An exposed tryptophan juts from a helix of glutamate 5-kinase from unclassified Syntrophaceae, marking the site addressed here by a nanobody.

Target sequence: MGTLFIPMAECLSSREYWIAFTLRSRGKLFIDDGARKAILENGKSLLPSGIERVEGEFAVGDPVLVIGSDGKAVAKGLVNYNAQELHKIQGLKSSKIEQVLGYKHYDEVIHRDNMAVQKGQKTRG

Starting nanobody: DVQLVESGGGLVQPGGSLRLSCAASESILRILLMAWYRQGPGEQRELVAVITLSGITNYADSVKGRFTISRDNAKNMVYLLMSNLRPEDTAVYYCNRLGKGPWGQGTQVTVSS

Backbone model:
């Protein structure tokens, strides 16, 4: 049994570390190239318009993996909408959320403050 | 910022139980992560327990099986039920948004015979 080496943990806030390494994902959100770039390069939140596919069953606040077009994990984050809601709004502009759901709580599917981004770091999970 | 006020601490014998409360100044229905931390004498503040909005929890190894974090979103309360307390659990306990926002005054827990 080897010693776990996690040098990237020293560069993460304790909040990001907890999201990245402590929570087990309850689902996956597959995103387009634009959303991938926005998240990786600009630290942006994930919007419904960037989502191509939703997998899994999860509630509001549950952790999910964000998967890029290359099939690799981009981030892990906490969702503002459950799986059923995301199936309905995926691909839509945030301005269409209320029309589709009958209510709108957030513009973002995952807020940047609740996201741990995989910036080329090795993942041991 | 959401103000968080801790209460429920006190003096208890080893093996005893306490329930700590954390009252939020506004709704916690939009706060996805709530946590309890503790800081013992001469120690750095350490994470004890975390709870997500949906009720997913995680605990420090030192308290697993003895402590239970919970939240009552309708009442804007977060709780820490501490059982089988040990002298090593003596600390000031703080409620926080997992490192986000201001820290409260905390509530002192003292476990001594």
């Amino acid at each position: 049994m080897g010693t776990l080496f996690i040098p990237m943990a020293e560069c993460l806030s304790s909040r990001e570390y907890w999201i990245a390494f402590t929570l087990r994902s309850r689902g996956k959100l597959f995103i387009d190239d634009g959303a991938r770039k926005a998240i990786l390069e600009n630290g942006k939140s994930l919007l419904p318009s960037g989502i191509e596919r939703v997998e899994g069953e999860f509630a509001v606040g549950d952790p999910v993996l964000v998967i890029g077009s290359d099939g690799k994990a981009v981030a892990k984050g906490l969702v503002n909408y459950n799986a059923q809601e995301l199936h309905k709004i995926q691909g839509l502009k945030s301005s269409k959320i209320e029309q589709v759901l009958g209510y709108k709580h957030y513009d973002e599917v995952i807020h940047r403050d609740n996201m741990a981004v995989q910036k080329g770091q090795k993942t041991r999970g | 910022d959401v103000q968080l006020v801790e209460s429920g601490g006190g003096l208890v014998q080893p093996g005893g139980s306490l329930r700590l409360s954390c009252a939020a100044s506004e709704s916690i229905l939009r706060i996805l992560l709530m946590a309890w931390y503790r800081q013992g004498p001469g120690e750095q503040r350490e994470l004890v327990a975390v709870i997500t909005l949906s009720g997913i929890t995680n605990y420090a190894d030192s308290v697993k099986g003895r402590f239970t974090i919970s939240r009552d979103n309708a009442k804007n309360m977060v709780y820490l039920l501490m059982s089988n307390l040990r002298p090593e659990d003596t600390a000031v306990y703080y409620c926080n948004r997992l490192g986000k926002g201001p820290w409260g005054q905390g509530t002192q827990v003292t476990v001594s015979s």

All structures and binding changes are computed by a model, not measured. Numbering is sequential along each chain, not by antibody convention. Mutations are made in the binder, always on the best design so far, which is initially the starting nanobody.

Trial 1. What do glycine in place of Arg30, glutamate in place of Leu33 and aspartate in place of Leu98 do?

Result: They are predicted to weaken binding greatly, leaving no reliable pose. Both leucines originally touch target Trp18, whose ring probably suits hydrocarbon better than acids.

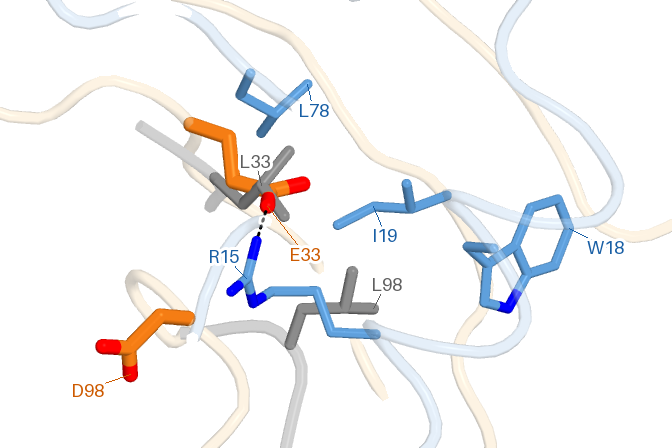
Glutamate and aspartate (orange) in place of Leu33 and Leu98 (gray), near target Arg15, Trp18 and Leu78 (blue). Here and below, any dashes link polar atoms that lie close in one sampled model; the text goes by what most predictions agree on, which may be fewer bonds.

Trial 2. What about tyrosine in place of Leu53, threonine in place of Ser54 and asparagine in place of Lys100?

Result: This is expected to hurt badly, and placement becomes uncertain. Neutral asparagine cannot reproduce Lys100's salt bridge to target Asp113, one possible cost.

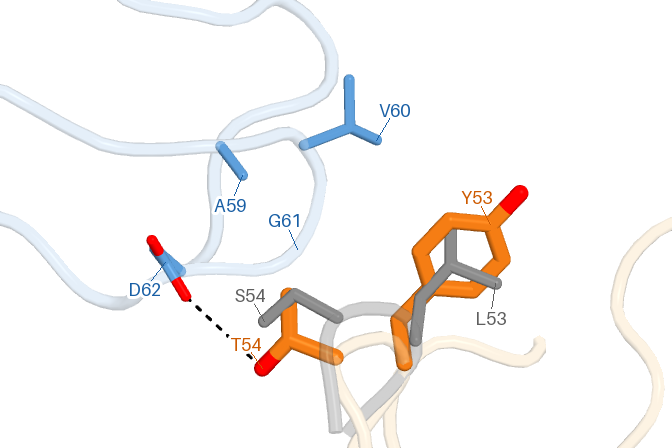
Tyrosine and threonine in place of Leu53 and Ser54, near target Val60 and Asp62.

Trial 3. How do threonine in place of Ser54, lysine in place of Arg97 and asparagine in place of Leu98 fare?

Result: Binding is predicted to weaken. Thr54 keeps the hydrogen bond to target Asp62, but position 97 loses its backbone bond to target Arg15, and positions 33 and 98 stop packing against target Trp18.

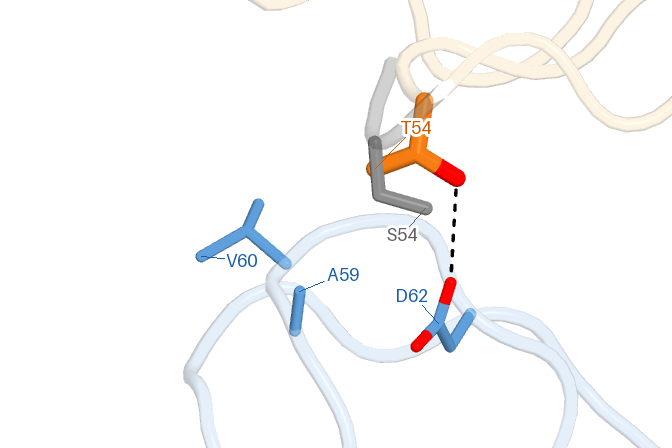
Threonine in place of Ser54, near target Asp62.

Trial 4. What follows from histidine in place of Arg30, leucine in place of Val50 and tryptophan in place of Ile56?

Result: The set is predicted to weaken binding sharply, with no dependable pose. Val50 and Ile56 lie against target Trp18 and Arg26 respectively, where larger replacements may not fit.

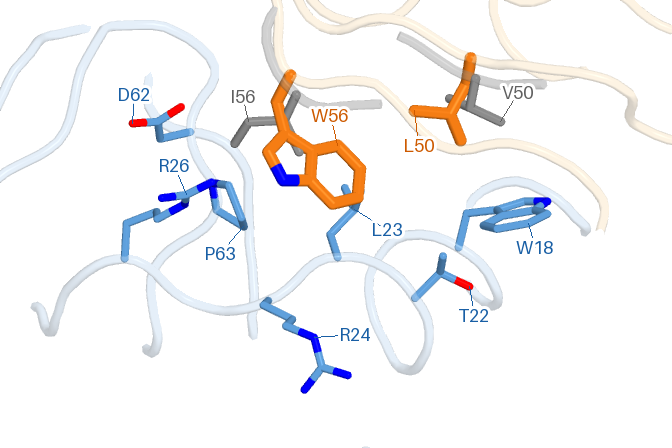
Leucine and tryptophan in place of Val50 and Ile56, near target Trp18 and Arg26.

Trial 5. What happens with proline in place of Leu32 and valine in place of Leu33?

Result: The pair is expected to hurt, and the pose is unresolved. Both CDR1 leucines touch target Leu78; proline may distort the loop, while valine has less reach.

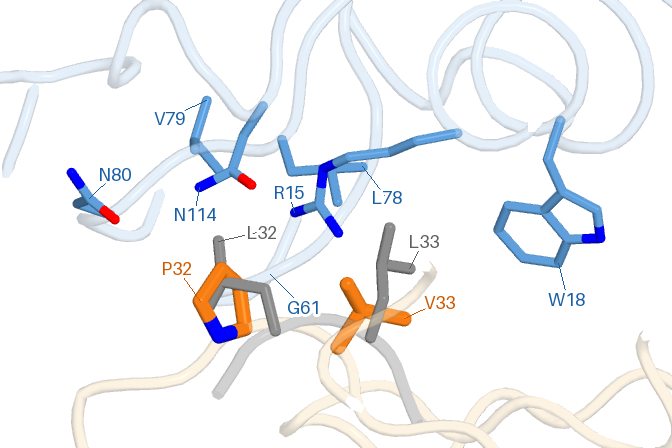
Proline and valine in place of Leu32 and Leu33, near target Trp18 and Leu78.

Trial 6. How about asparagine in place of Val50 and glutamine in place of Leu98?

Result: They are predicted to weaken binding greatly. No trustworthy pose emerges, but polar amides plausibly make poor substitutes for two hydrophobic contacts with target Trp18.

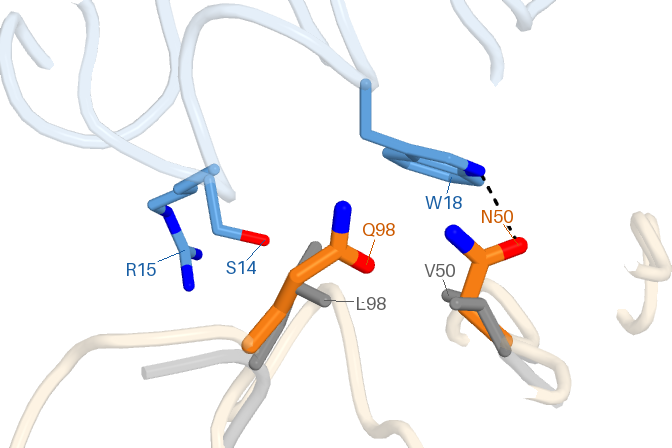
Asparagine and glutamine in place of Val50 and Leu98, near target Arg15 and Trp18.

Trial 7. What do threonine in place of Ser54 and valine in place of Arg97 do?

Result: They are expected to hurt. The original residues hydrogen-bond to target Asp62 and Arg15, but without a reliable new pose the cause is unclear.

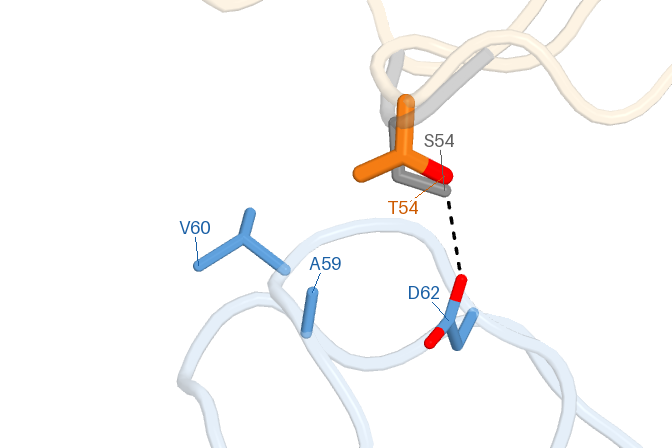
Threonine in place of Ser54, beside target Val60 and Asp62.

Trial 8. What comes of tryptophan in place of both Val50 and Lys100, with histidine in place of Ile56?

Result: Binding is predicted to weaken severely, and the binder cannot be placed confidently. Crowding at target Trp18 and losing the salt bridge to target Asp113 could both contribute.

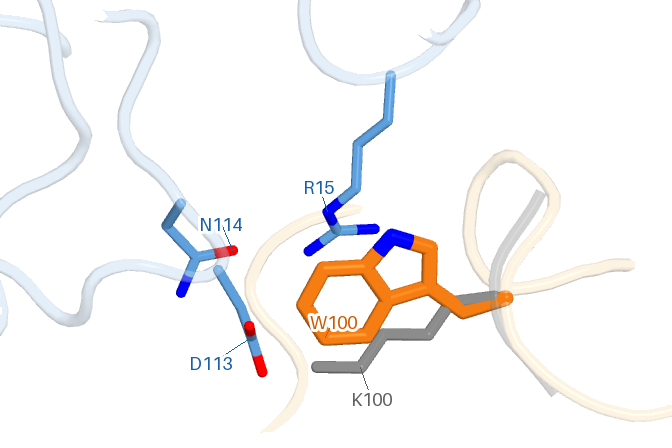
Tryptophan in place of Lys100, overlaid on the earlier pose near target Arg15 and Asp113.

Trial 9. How do aspartate in place of Leu98 and serine in place of Lys100 fare?

Result: These mutations are expected to hurt. Asp98 still touches target Arg15, but neither it nor binder Leu33 packs against target Trp18. Ser100 gives up the salt bridge and finds no lasting partner.

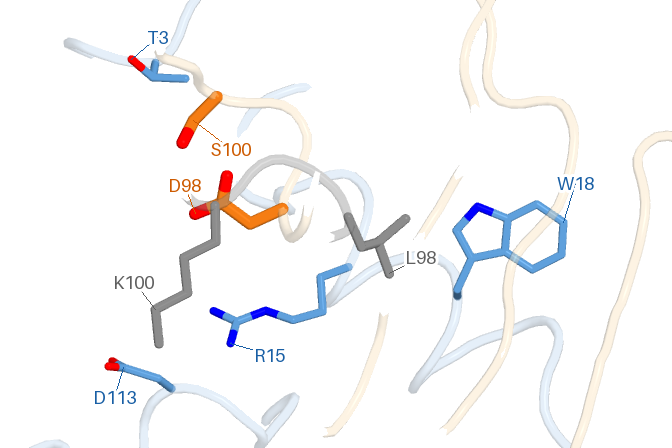
Aspartate and serine in place of Leu98 and Lys100, near target Arg15, Trp18 and Asp113.

Trial 10. What about threonine in place of Leu32, alanine in place of Ile56 and isoleucine in place of Lys100?

Result: This is predicted to weaken binding greatly, with no settled pose. Shrinking two hydrophobic side chains while removing a salt bridge probably sacrifices too much contact.

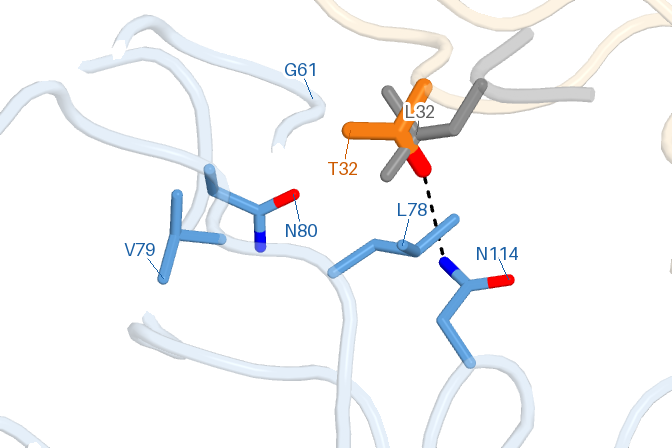
Threonine in place of Leu32, near target Gly61 and Leu78.

Trial 11. What follows from valine in place of Arg30, threonine in place of Leu32 and tryptophan in place of Leu98?

Result: The combination is expected to hurt badly. Its pose is uncertain, but Val30 and Thr32 may fall short of target Tyr106 and Leu78, which their predecessors touch.

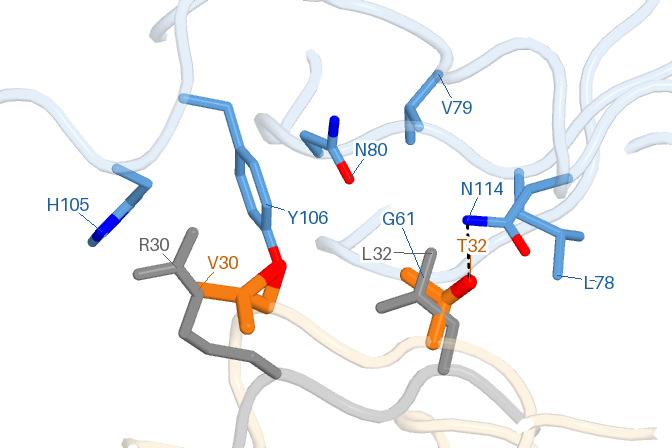
Valine and threonine in place of Arg30 and Leu32, near target Leu78 and Tyr106.

Trial 12. What happens with asparagine in place of Thr52 and tryptophan in place of Leu98?

Result: Binding is predicted to weaken sharply, leaving no credible pose. Thr52 only grazes the target, whereas Leu98 fits against target Arg15 and Trp18, where shape may matter as much as hydrophobicity.

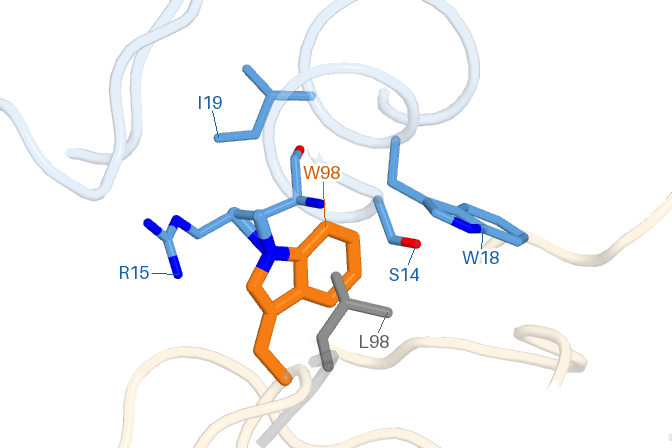
Tryptophan in place of Leu98, near target Arg15 and Trp18.

Trial 13. How about glutamate in place of Arg30, tryptophan in place of Leu33 and valine in place of Leu98?

Result: They are expected to hurt greatly, and placement is unreliable. Enlarging one leucine and shortening the other may spoil their fit around target Trp18; the charge reversal could also contribute.

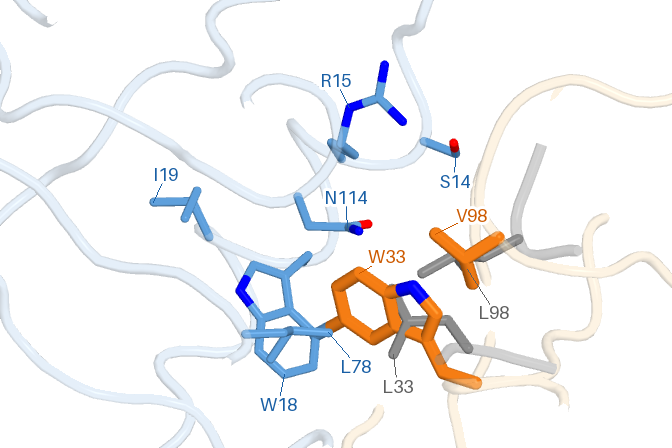
Tryptophan and valine in place of Leu33 and Leu98, near target Arg15 and Trp18.

Trial 14. What do phenylalanine in place of Val50, glycine in place of Ile56 and arginine in place of Leu98 do?

Result: They are predicted to weaken binding severely. No pose is dependable, though Arg98 might repel target Arg15 and Phe50 might crowd target Trp18.

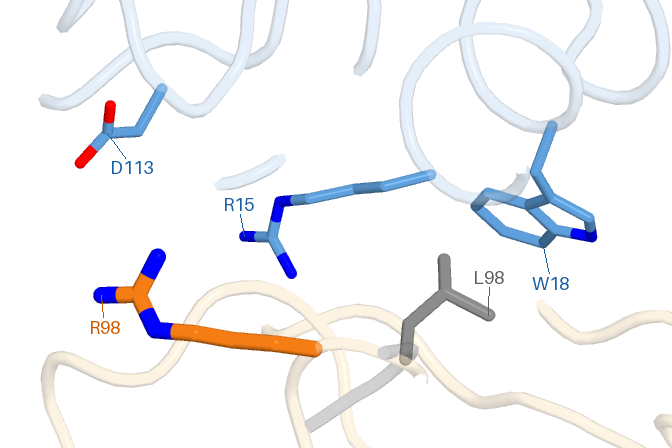
Arginine in place of Leu98, overlaid on the earlier pose near target Arg15 and Trp18.

Trial 15. What comes of tyrosine in place of Ser27, tryptophan in place of Leu53 and threonine in place of Asn58?

Result: The set is predicted to strengthen binding, replacing the starting nanobody as the best design so far. Thr58 keeps its predecessor's packing and adds a hydrogen bond to target Trp18. Trp53 retains contact with target Val60, while Tyr27 has no steady partner. Binder Arg30 also gains contacts with target Val60 and Asn80, so no single mutation can take the credit.

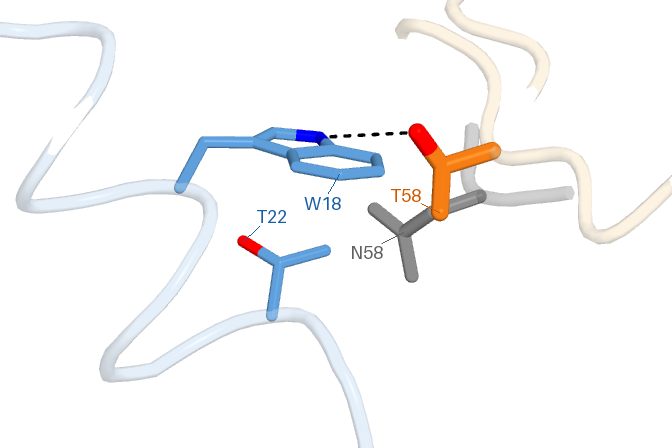
Threonine in place of Asn58, near target Trp18 and Thr22.

Trial 16. How do alanine in place of Leu29 and phenylalanine in place of Arg97 fare?

Result: Together they are expected to help, and both carry forward. Leu29 only brushes target Tyr106; in a shifted pose, Ala29 meets target His111 and makes a backbone hydrogen bond to target Asn114. Its smaller size may let CDR1 settle closer. Phe97 preserves the backbone bond to target Arg15. Binder Arg30 trades earlier contacts for a backbone bond to that arginine and a salt bridge to target Asp113.

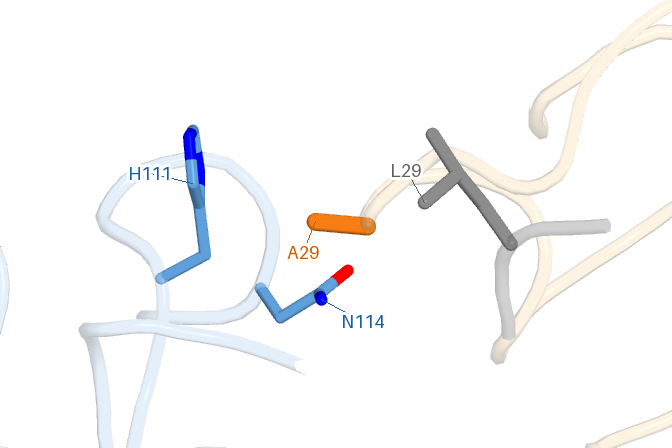
Alanine in place of Leu29, near target His111 and Asn114, with the old binder overlaid on the new pose.

Trial 17. What about aspartate in place of both Ile28 and Thr58, with asparagine in place of Ser54?

Result: Binding is predicted to strengthen, and all three are kept. Asp28 turns a glancing contact with target Tyr106 into a backbone hydrogen bond. Asn54 still bonds to target Asp62 and also reaches the backbone of target Val60. These gains apparently outweigh losses that include position 58's packing against target Trp18 and binder Arg30's salt bridge.

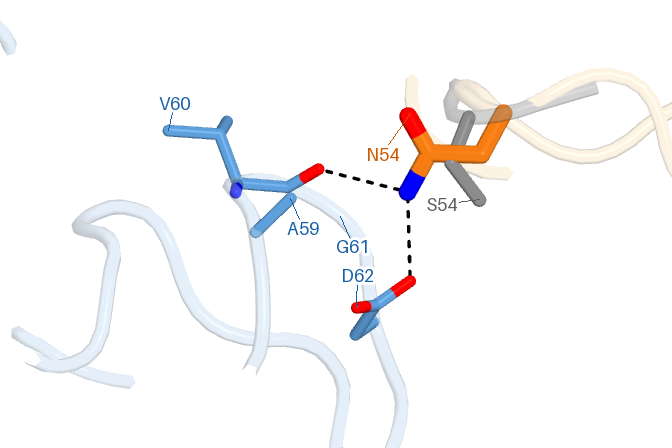
Asparagine in place of Ser54, near target Val60 and Asp62.

Trial 18. What happens with valine in place of Ala29, leucine in place of Ile56 and arginine in place of Lys100?

Result: These conservative mutations are expected to hurt greatly. Leu56 gains contact with target Leu23, but Val29 loses a backbone bond to target Tyr106. Arg100 trades the salt bridge for a bond to target Asp113's backbone and brings positive charge near target Arg15. Binder residues 30, 33 and 97 all lose their backbone bonds to that arginine, perhaps through repulsion or crowding.

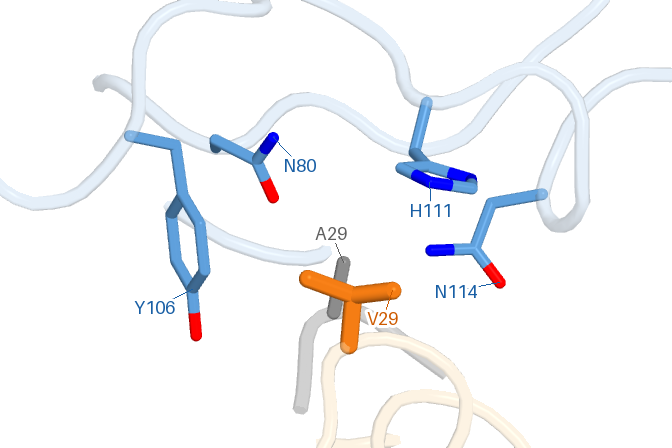
Valine in place of Ala29, near target Tyr106, His111 and Asn114.

The overall best design combines the mutations of trials 15, 16 and 17, and is predicted to bind far more strongly than the start.

Final nanobody: DVQLVESGGGLVQPGGSLRLSCAASEYDARILLMAWYRQGPGEQRELVAVITWNGITDYADSVKGRFTISRDNAKNMVYLLMSNLRPEDTAVYYCNFLGKGPWGQGTQVTVSS

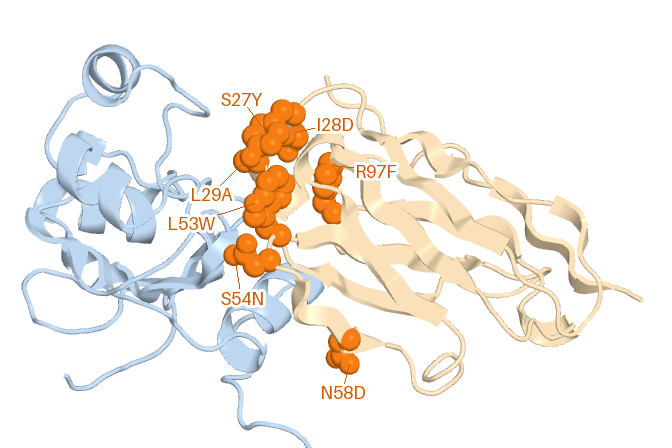
The final complex, with the target pale blue, the binder pale orange and side chains that differ from the start as orange spheres.

The predictions favor moderately sized aliphatic side chains at the center: binder Leu33, Val50 and Leu98 around target Trp18, and Leu32 against target Gly61 and Leu78. They also favor backbone hydrogen bonds from positions 30, 33 and 97 to target Arg15, with Lys100 pairing with target Asp113. At the edges, the preferred design has Tyr27, Asp28 and a small Ala29 beside target Tyr106, aromatic Trp53 against target Val60, and polar Asn54 bonded to target Asp62.

Because mutations come in groups, individual preferences remain inferences. Still, the predictions argue against polar, charged or bulky replacements in the hydrophobic center, against removing Lys100, and against disturbing the backbone bonds to target Arg15.